The target is a DUF6879 domain-containing protein from Actinomycetes.

Target sequence: MLDLLAPVLATEQGERLTRPAYKQDFREREEAIRDGSSWKLERRQHFEEQGSPSRDALRRGDWDEALRLLADRRDTLAAAVQEETRRGYAFHRVRVVEKPLTPYVQWELHSQRQRAQYGQRIRVVPAERVAASESTHPLPELVVLGSHTLFQVLYTETGVANGAIRYTDRDLVTRWENYIKALYAVGEDVISYFDREVARLDPPTLSAGRE

Starting minibinder sequence: GVRFRSADDREILREALAVARELRAAGVGNADLKRRYALVLYAGYRAAQRYAPQVRDVDPEGINYEALDDPENFNIDHPEHAEQLIKLIELLLR

Modelled complex:
């Protein structure tokens, strides 16, 4: 099915944004979308999430607290999905997963399962399905907003967010949107994946290694 | 002061602030109040994010904007998130 190779992403075609500038531009563009879709490709197996009390609990090794804090979000998730529905807006996420799961991805899949229970569109793609596109480097972290803007989200080696590169060339944005759509089309619903691969795992081990 | 693009944005900030203060005064999350006003709180949170750039560089309160930056991580039941949202909305409405 996925014979399609990832398009070339030439960073000189984009505009570098600091993290604050990226967050503002993303928010403005996303809020303007009506009756449209966005597509996110998430490839890294670890992020240093900021502003997440649940992720902070995971860092401390408190798995039960991390899961409890995810559950506390239910009313916010319901409100967010209701607002997206009112606008006719659909956000799609492809999560590329490596095995064995990192502690971050194991935690993240609990979060994504919950978001999918409230109606968010999240599918899992095994890393093997994208191997043909990764002969020289992993796929980048990407989000396409409303078919008109592509952001390559930048991270440090340790997973700390570091701004973005914005692309607005129509052919480039369309090719990447189509690639992410193709991955989504062959992806597995995250609830199904979770129930098969995640639900019975022991809590992640945080001892000597980084997550 | 802040330049609001509509009276509706100012009004939702006022409404969200009133609800957030009431939740804080309860000492723990009030599930019925939160559920009843979840849309107001969410809309107020999104409006607060929209206008935050106008005060970010001159913020005397030292608001933790990273706690508020990501809607997927925001949780009104978390005391630190609720307090940062209240501080931000208060600053925006000054």
């Amino acid at each position: 099915m996925l014979d399609l190779l990832a398009p070339v992403l030439a960073t000189e075609q984009g505009e570098r944004l600091t993290r604050p500038a990226y967050k503002q531009d993303f928010r403005e563009r996303e809020e303007a979308i009506r009756d449209g879709s966005s597509w996110k490709l998430e490839r890294r197996q670890h992020f240093e999430e900021q502003g997440s009390p649940s992720r902070d609990a995971l860092r401390r090794g408190d798995w039960d607290e991390a899961l409890r804090l995810l559950a506390d979000r239910r009313d916010t998730l319901a409100a967010a999905v209701q607002e997206e529905t009112r606008r006719g807006y659909a956000f799609h996420r492809v999560r590329v997963v490596e095995k064995p799961l990192t502690p971050y991805v194991q935690w993240e899949l609990h979060s994504q399962r919950q978001r999918a229970q409230y109606g968010q569109r999240i599918r899992v793609v095994p890393a093997e399905r994208v191997a043909a596109s990764e002969s020289t480097h992993p796929l980048p972290e990407l989000v396409v907003l409303g078919s008109h803007t592509l952001f390559q989200v930048l991270y440090t080696e340790t997973g700390v967010a570091n701004g973005a590169i914005r692309y607005t060339d129509r052919d480039l944005v369309t090719r990447w949107e189509n690639y992410i759509k193709a991955l989504y089309a062959v992806g597995e619903d995250v609830i199904s994946y979770f129930d098969r691969e995640v639900a019975r795992l022991d809590p992640p081990t945080l001892s000597a290694g980084r997550e | 002061g802040v330049r609001f693009r509509s009276a509706d944005d100012r009004e939702i900030l006022r409404e969200a602030l009133a609800v957030a203060r009431e939740l804080r005064a309860a000492g723990v999350g009030n599930a019925d109040l939160k559920r009843r006003y979840a849309l107001v709180l969410y809309a107020g949170y999104r409006a607060a994010q929209r206008y935050a750039p106008q005060v970010r560089d001159v913020d005397p309160e030292g608001i933790n904007y990273e706690a508020l930056d990501d809607p997927e991580n925001f949780n009104i039941d978390h005391p630190e998130h609720a307090e940062q949202l209240i501080k931000l909305i208060e600053l925006l409405l000054r």

Every structure and binding outcome here comes from computation, with nothing measured in the laboratory.

## R3→N

What consequence does the binder substitution R3→N have for binding? Essentially none is predicted. Neither side chain makes lasting contact with the target from this loop position. Elsewhere, binder E72 gains a salt bridge to target R115, without evident benefit. The starting design remains the baseline, the best design so far, on which each variant is built.

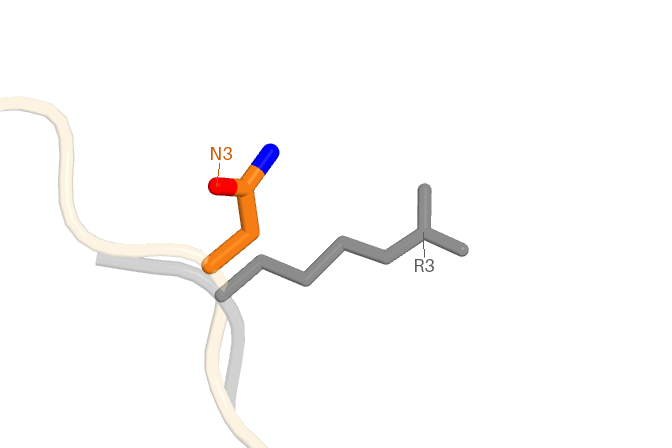
R3→N, with no target residue near enough to draw; close-ups show old side chains in gray, new ones in orange and target residues in blue. Throughout, dashed lines are the polar contacts of just the one model drawn; the text counts only contacts that most of the models share.

## R50→V

Were the binder to carry R50→V, how would it fare? Likely on par with the baseline, which is kept. Arginine in helix 2 forms a salt bridge with target E31, whereas the short, nonpolar valine finds no regular partner. The bridge appears dispensable, perhaps because binder R46 also pairs with that glutamate.

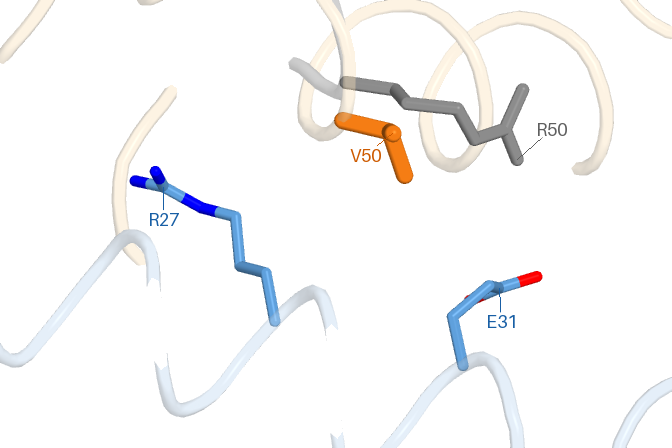
R50→V beside target R27 and E31.

## R50→E and E72→K

After R50→E and E72→K, does the binder hold the target more or less avidly? Far less avidly, the prediction says, and both are dropped. Binder position 50 loses its bridge to target E31 and only grazes target R27. In a binder loop, K72 keeps the backbone hydrogen bond to target R73 and rests against target R115, but the bridge to target R93 is gone. Binder K34 also loses its bridge to target D75.

Each reversal gives a residue the same charge as its former partner, so repulsion is plausible, though neither substitution can be blamed alone.

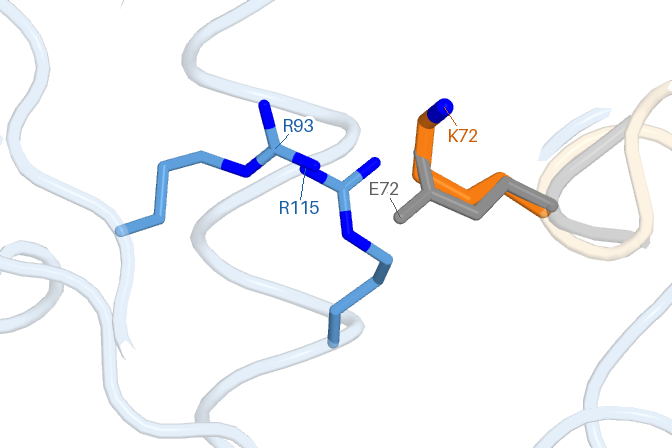
E72→K with target R93 and R115.

## A43→R

What is the predicted effect of A43→R on binding? Positive, and this variant becomes the baseline. Alanine in helix 2 has no consistent target contact, while arginine reaches target E83, lying against it and forming a salt bridge. Binder L39 now meets that glutamate too, and binder R35 touches target D75. The added contact seems to outweigh the nearby positive charge of target R86 and the loss of the bridge from binder K34 to target D75.

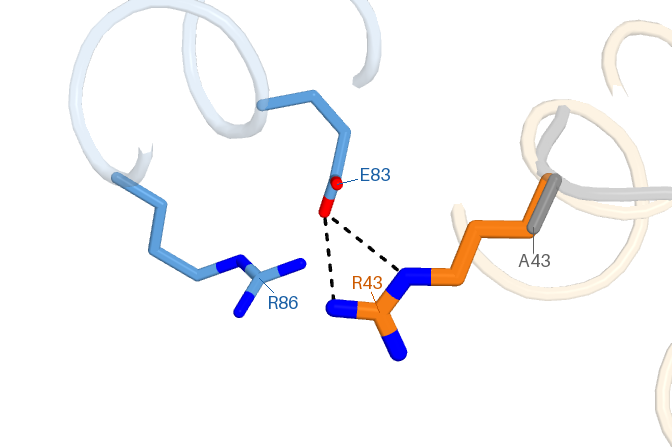
A43→R with target E83 and R86.

## V19→A and L41→I

Does the variant with V19→A and L41→I lose or gain affinity? It is predicted to gain, and both substitutions join the baseline. Neither position, in helices 1 and 2 respectively, engages the target before or after, so direct contacts do not explain the result. A subtle repacking of the binder may be responsible: its I76 now lies against target T76 and makes a backbone hydrogen bond with it, while some other contacts lapse.

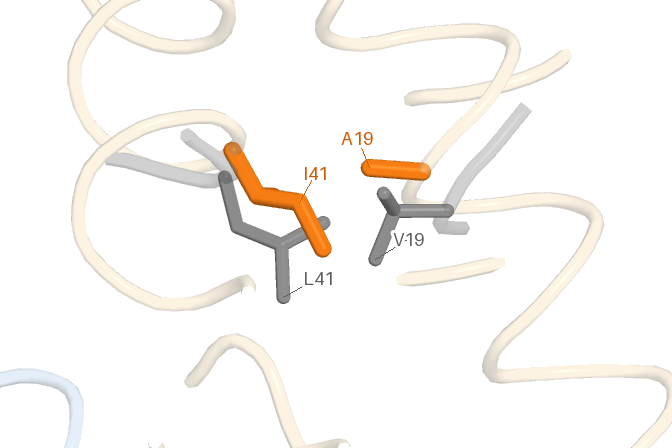
V19→A and L41→I, with no target residue close enough to show.

## R5→Q

Will the target be bound less tightly after R5→Q? No, about equally tightly in the model. Neither arginine nor glutamine has a stable target partner at this loop position, and the baseline stands.

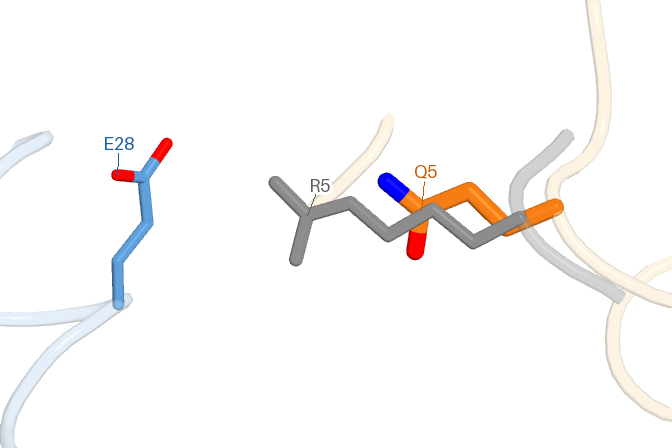
R5→Q with target E28.

## Y42→I

What does Y42→I do to binding? Predicted binding becomes much weaker, so tyrosine stays. From helix 2, its ring lies across target T76, A79, A80 and E83, whereas isoleucine reaches only T76 and A80. Other losses include the bridge from binder R46 to target E30 and the hydrogen bond from binder N73 to the backbone of target Q50. A shorter, branched side chain probably covers this helical surface poorly and changes how the binder sits.

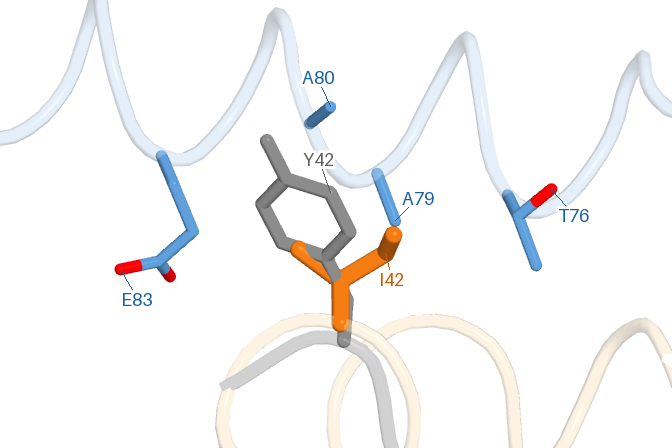
Y42→I with target T76, A79, A80 and E83.

## V28→D and E66→D

How would a binder carrying V28→D and E66→D compare with the baseline? It is expected to be about level, and neither substitution is kept. Loop position 28 makes no sustained target contact in either form. In helix 3, glutamate 66 leans on target Q50, while the shorter aspartate only brushes target G51, suggesting that the original contact contributes little.

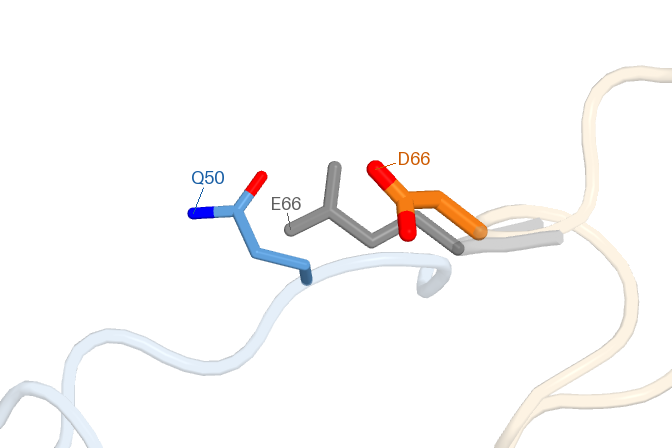
E66→D beside target Q50.

## K34→R

After K34→R, is the target bound more or less avidly? Apparently neither, as modelled binding looks unchanged. The baseline's lysine in helix 2 hardly reaches target D75, and arginine forms a salt bridge with it. Such a pair may only just repay the cost of displacing water from the charges. Lysine is retained.

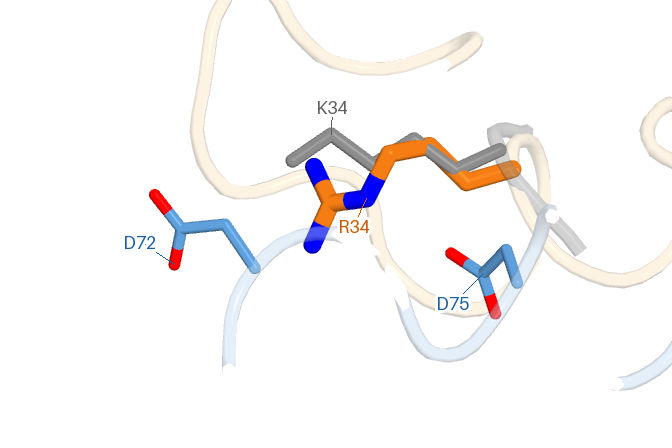
K34→R with target D72 and D75.

## Y42→F and D69→T

In brief, what is the computed effect of Y42→F with D69→T? Strongly negative, and the baseline stands. Phenylalanine covers the same target residues as tyrosine but lacks its hydroxyl. In binder helix 3, D69 has a backbone hydrogen bond to target K23, whereas threonine rests against that lysine and makes a backbone hydrogen bond to target R27. Binder E66 and N73 lose contacts with target Q50, and binder I76 loses its packing against target T76.

The missing hydroxyl, the change at position 69, or both could be responsible. Keeping a ring at position 42 is evidently not enough here.

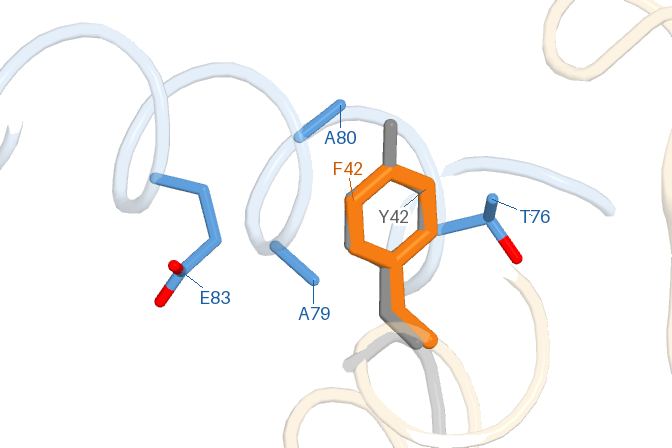
Y42→F with target T76, A79, A80 and E83.

## I12→A and G62→D

Is affinity lost or gained with I12→A and G62→D? Neither gain nor loss is predicted. Position 12 in helix 1 and position 62 in a loop have no persistent target contacts before or after. Neither substitution is carried forward.

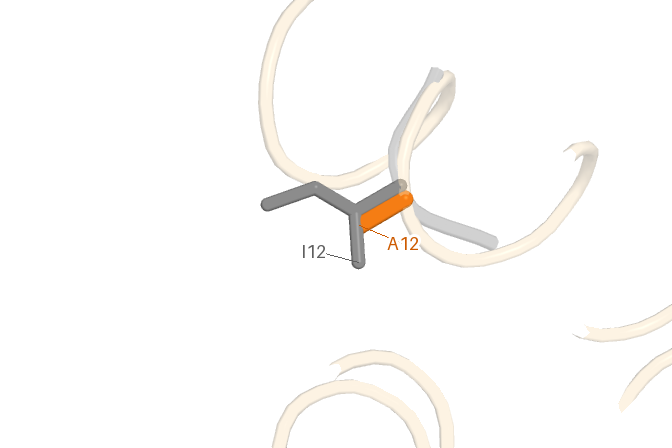
I12→A, with no target residue within drawing range.

## D70→T

Will D70→T loosen the binder's hold? No, the computed hold is about as tight. Aspartate in this loop sits near the like-charged target E49. Threonine removes that pairing and hydrogen-bonds to target K23. The chemistry looks more favorable, so the contacts do not explain the flat result. The baseline is unchanged.

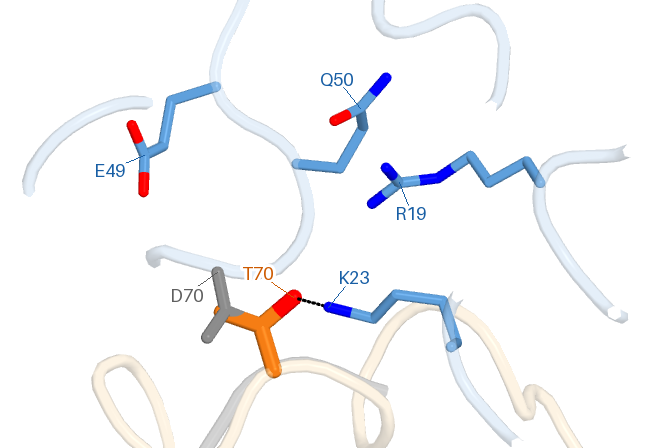
D70→T with target R19, K23, E49 and Q50.

## D77→G

What consequence does D77→G have for binding? Predicted binding becomes stronger, and glycine enters the baseline. The loop aspartate lies close to another negative charge, target D75. Glycine only skims target D72, but binder K34 now forms a salt bridge with that residue and a hydrogen bond to its backbone. Binder E72 also regains its backbone hydrogen bond to target R73. Removing a carboxylate probably eases the approach to this acidic patch, and glycine's flexibility may help.

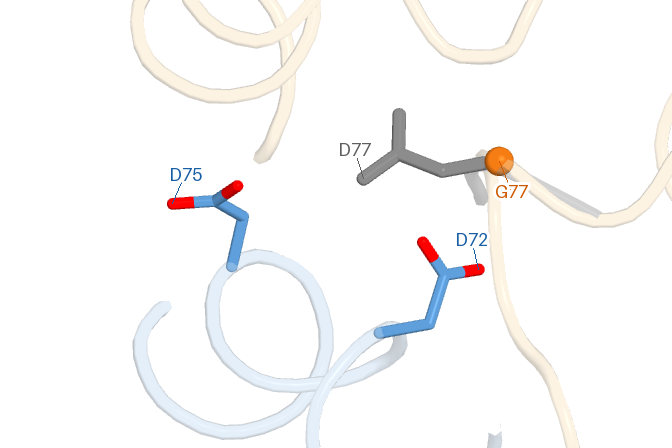
D77→G beside target D72 and D75.

## R43→N

Were the binder to carry R43→N, how would it fare against the baseline? Likely about the same, so arginine stays. Asparagine makes only glancing contact with target E83 and gives up the salt bridge, and binder L39 and Y42 lose touch with that glutamate too. However, the positive charge beside target R86 also disappears. These effects may offset each other, and the bridge does not appear essential in this baseline.

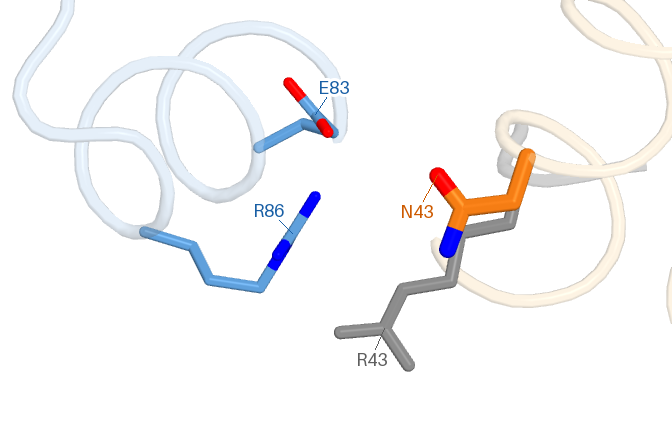
R43→N with target E83 and R86.

## R24→Q

After R24→Q, does the binder bind more or less avidly? Neither, by the prediction. This helix 1 position has no regular target contact with either side chain, and the substitution is not kept.

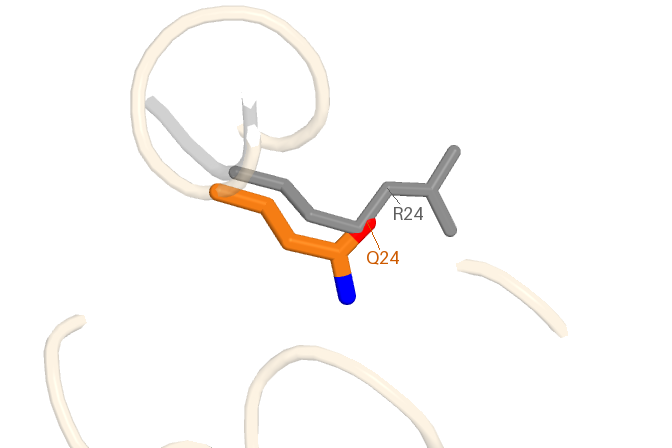
R24→Q, with no target residue near enough to appear.

## What the target wants

The best design overall carries V19→A, L41→I, A43→R and D77→G. It is predicted to bind far better than the starting design, with a confidently modelled interface.

Final sequence: GVRFRSADDREILREALAAARELRAAGVGNADLKRRYALVIYRGYRAAQRYAPQVRDVDPEGINYEALDDPENFNIGHPEHAEQLIKLIELLLR

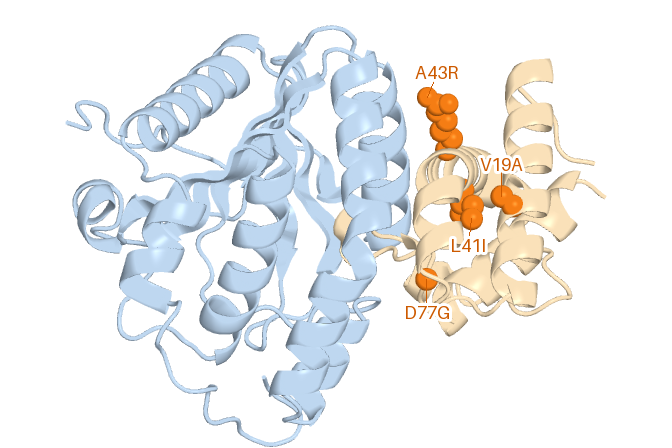
The final complex, with the target in pale blue, the binder in pale orange and side chains that differ from the start as orange spheres.

The predictions favor an interface carried by binder helix 2 and the loop around positions 72 to 78. In the helix, they favor tyrosine at 42, which together with binder L39 covers the target surface around A79, A80 and E83. Binder R46 pairs with target E30 and E31. At binder position 43, arginine is preferred to alanine, though asparagine serves about as well in the final design.

In the loop, the favored design keeps an acidic E72 facing target R93, a polar N73 bonding to target E49 and Q50, and nonpolar F74 and I76 against target T76. Small, uncharged glycine is preferred to aspartate at binder position 77, beside target D72 and D75.

The predictions argue against Y42→I, against Y42→F combined with D69→T, and against reversing the charges at binder positions 50 and 72 together. Substitutions away from the interface are mostly neutral, with the V19→A and L41→I pair the exception, and an extra salt bridge or hydrogen bond does not by itself ensure better predicted binding.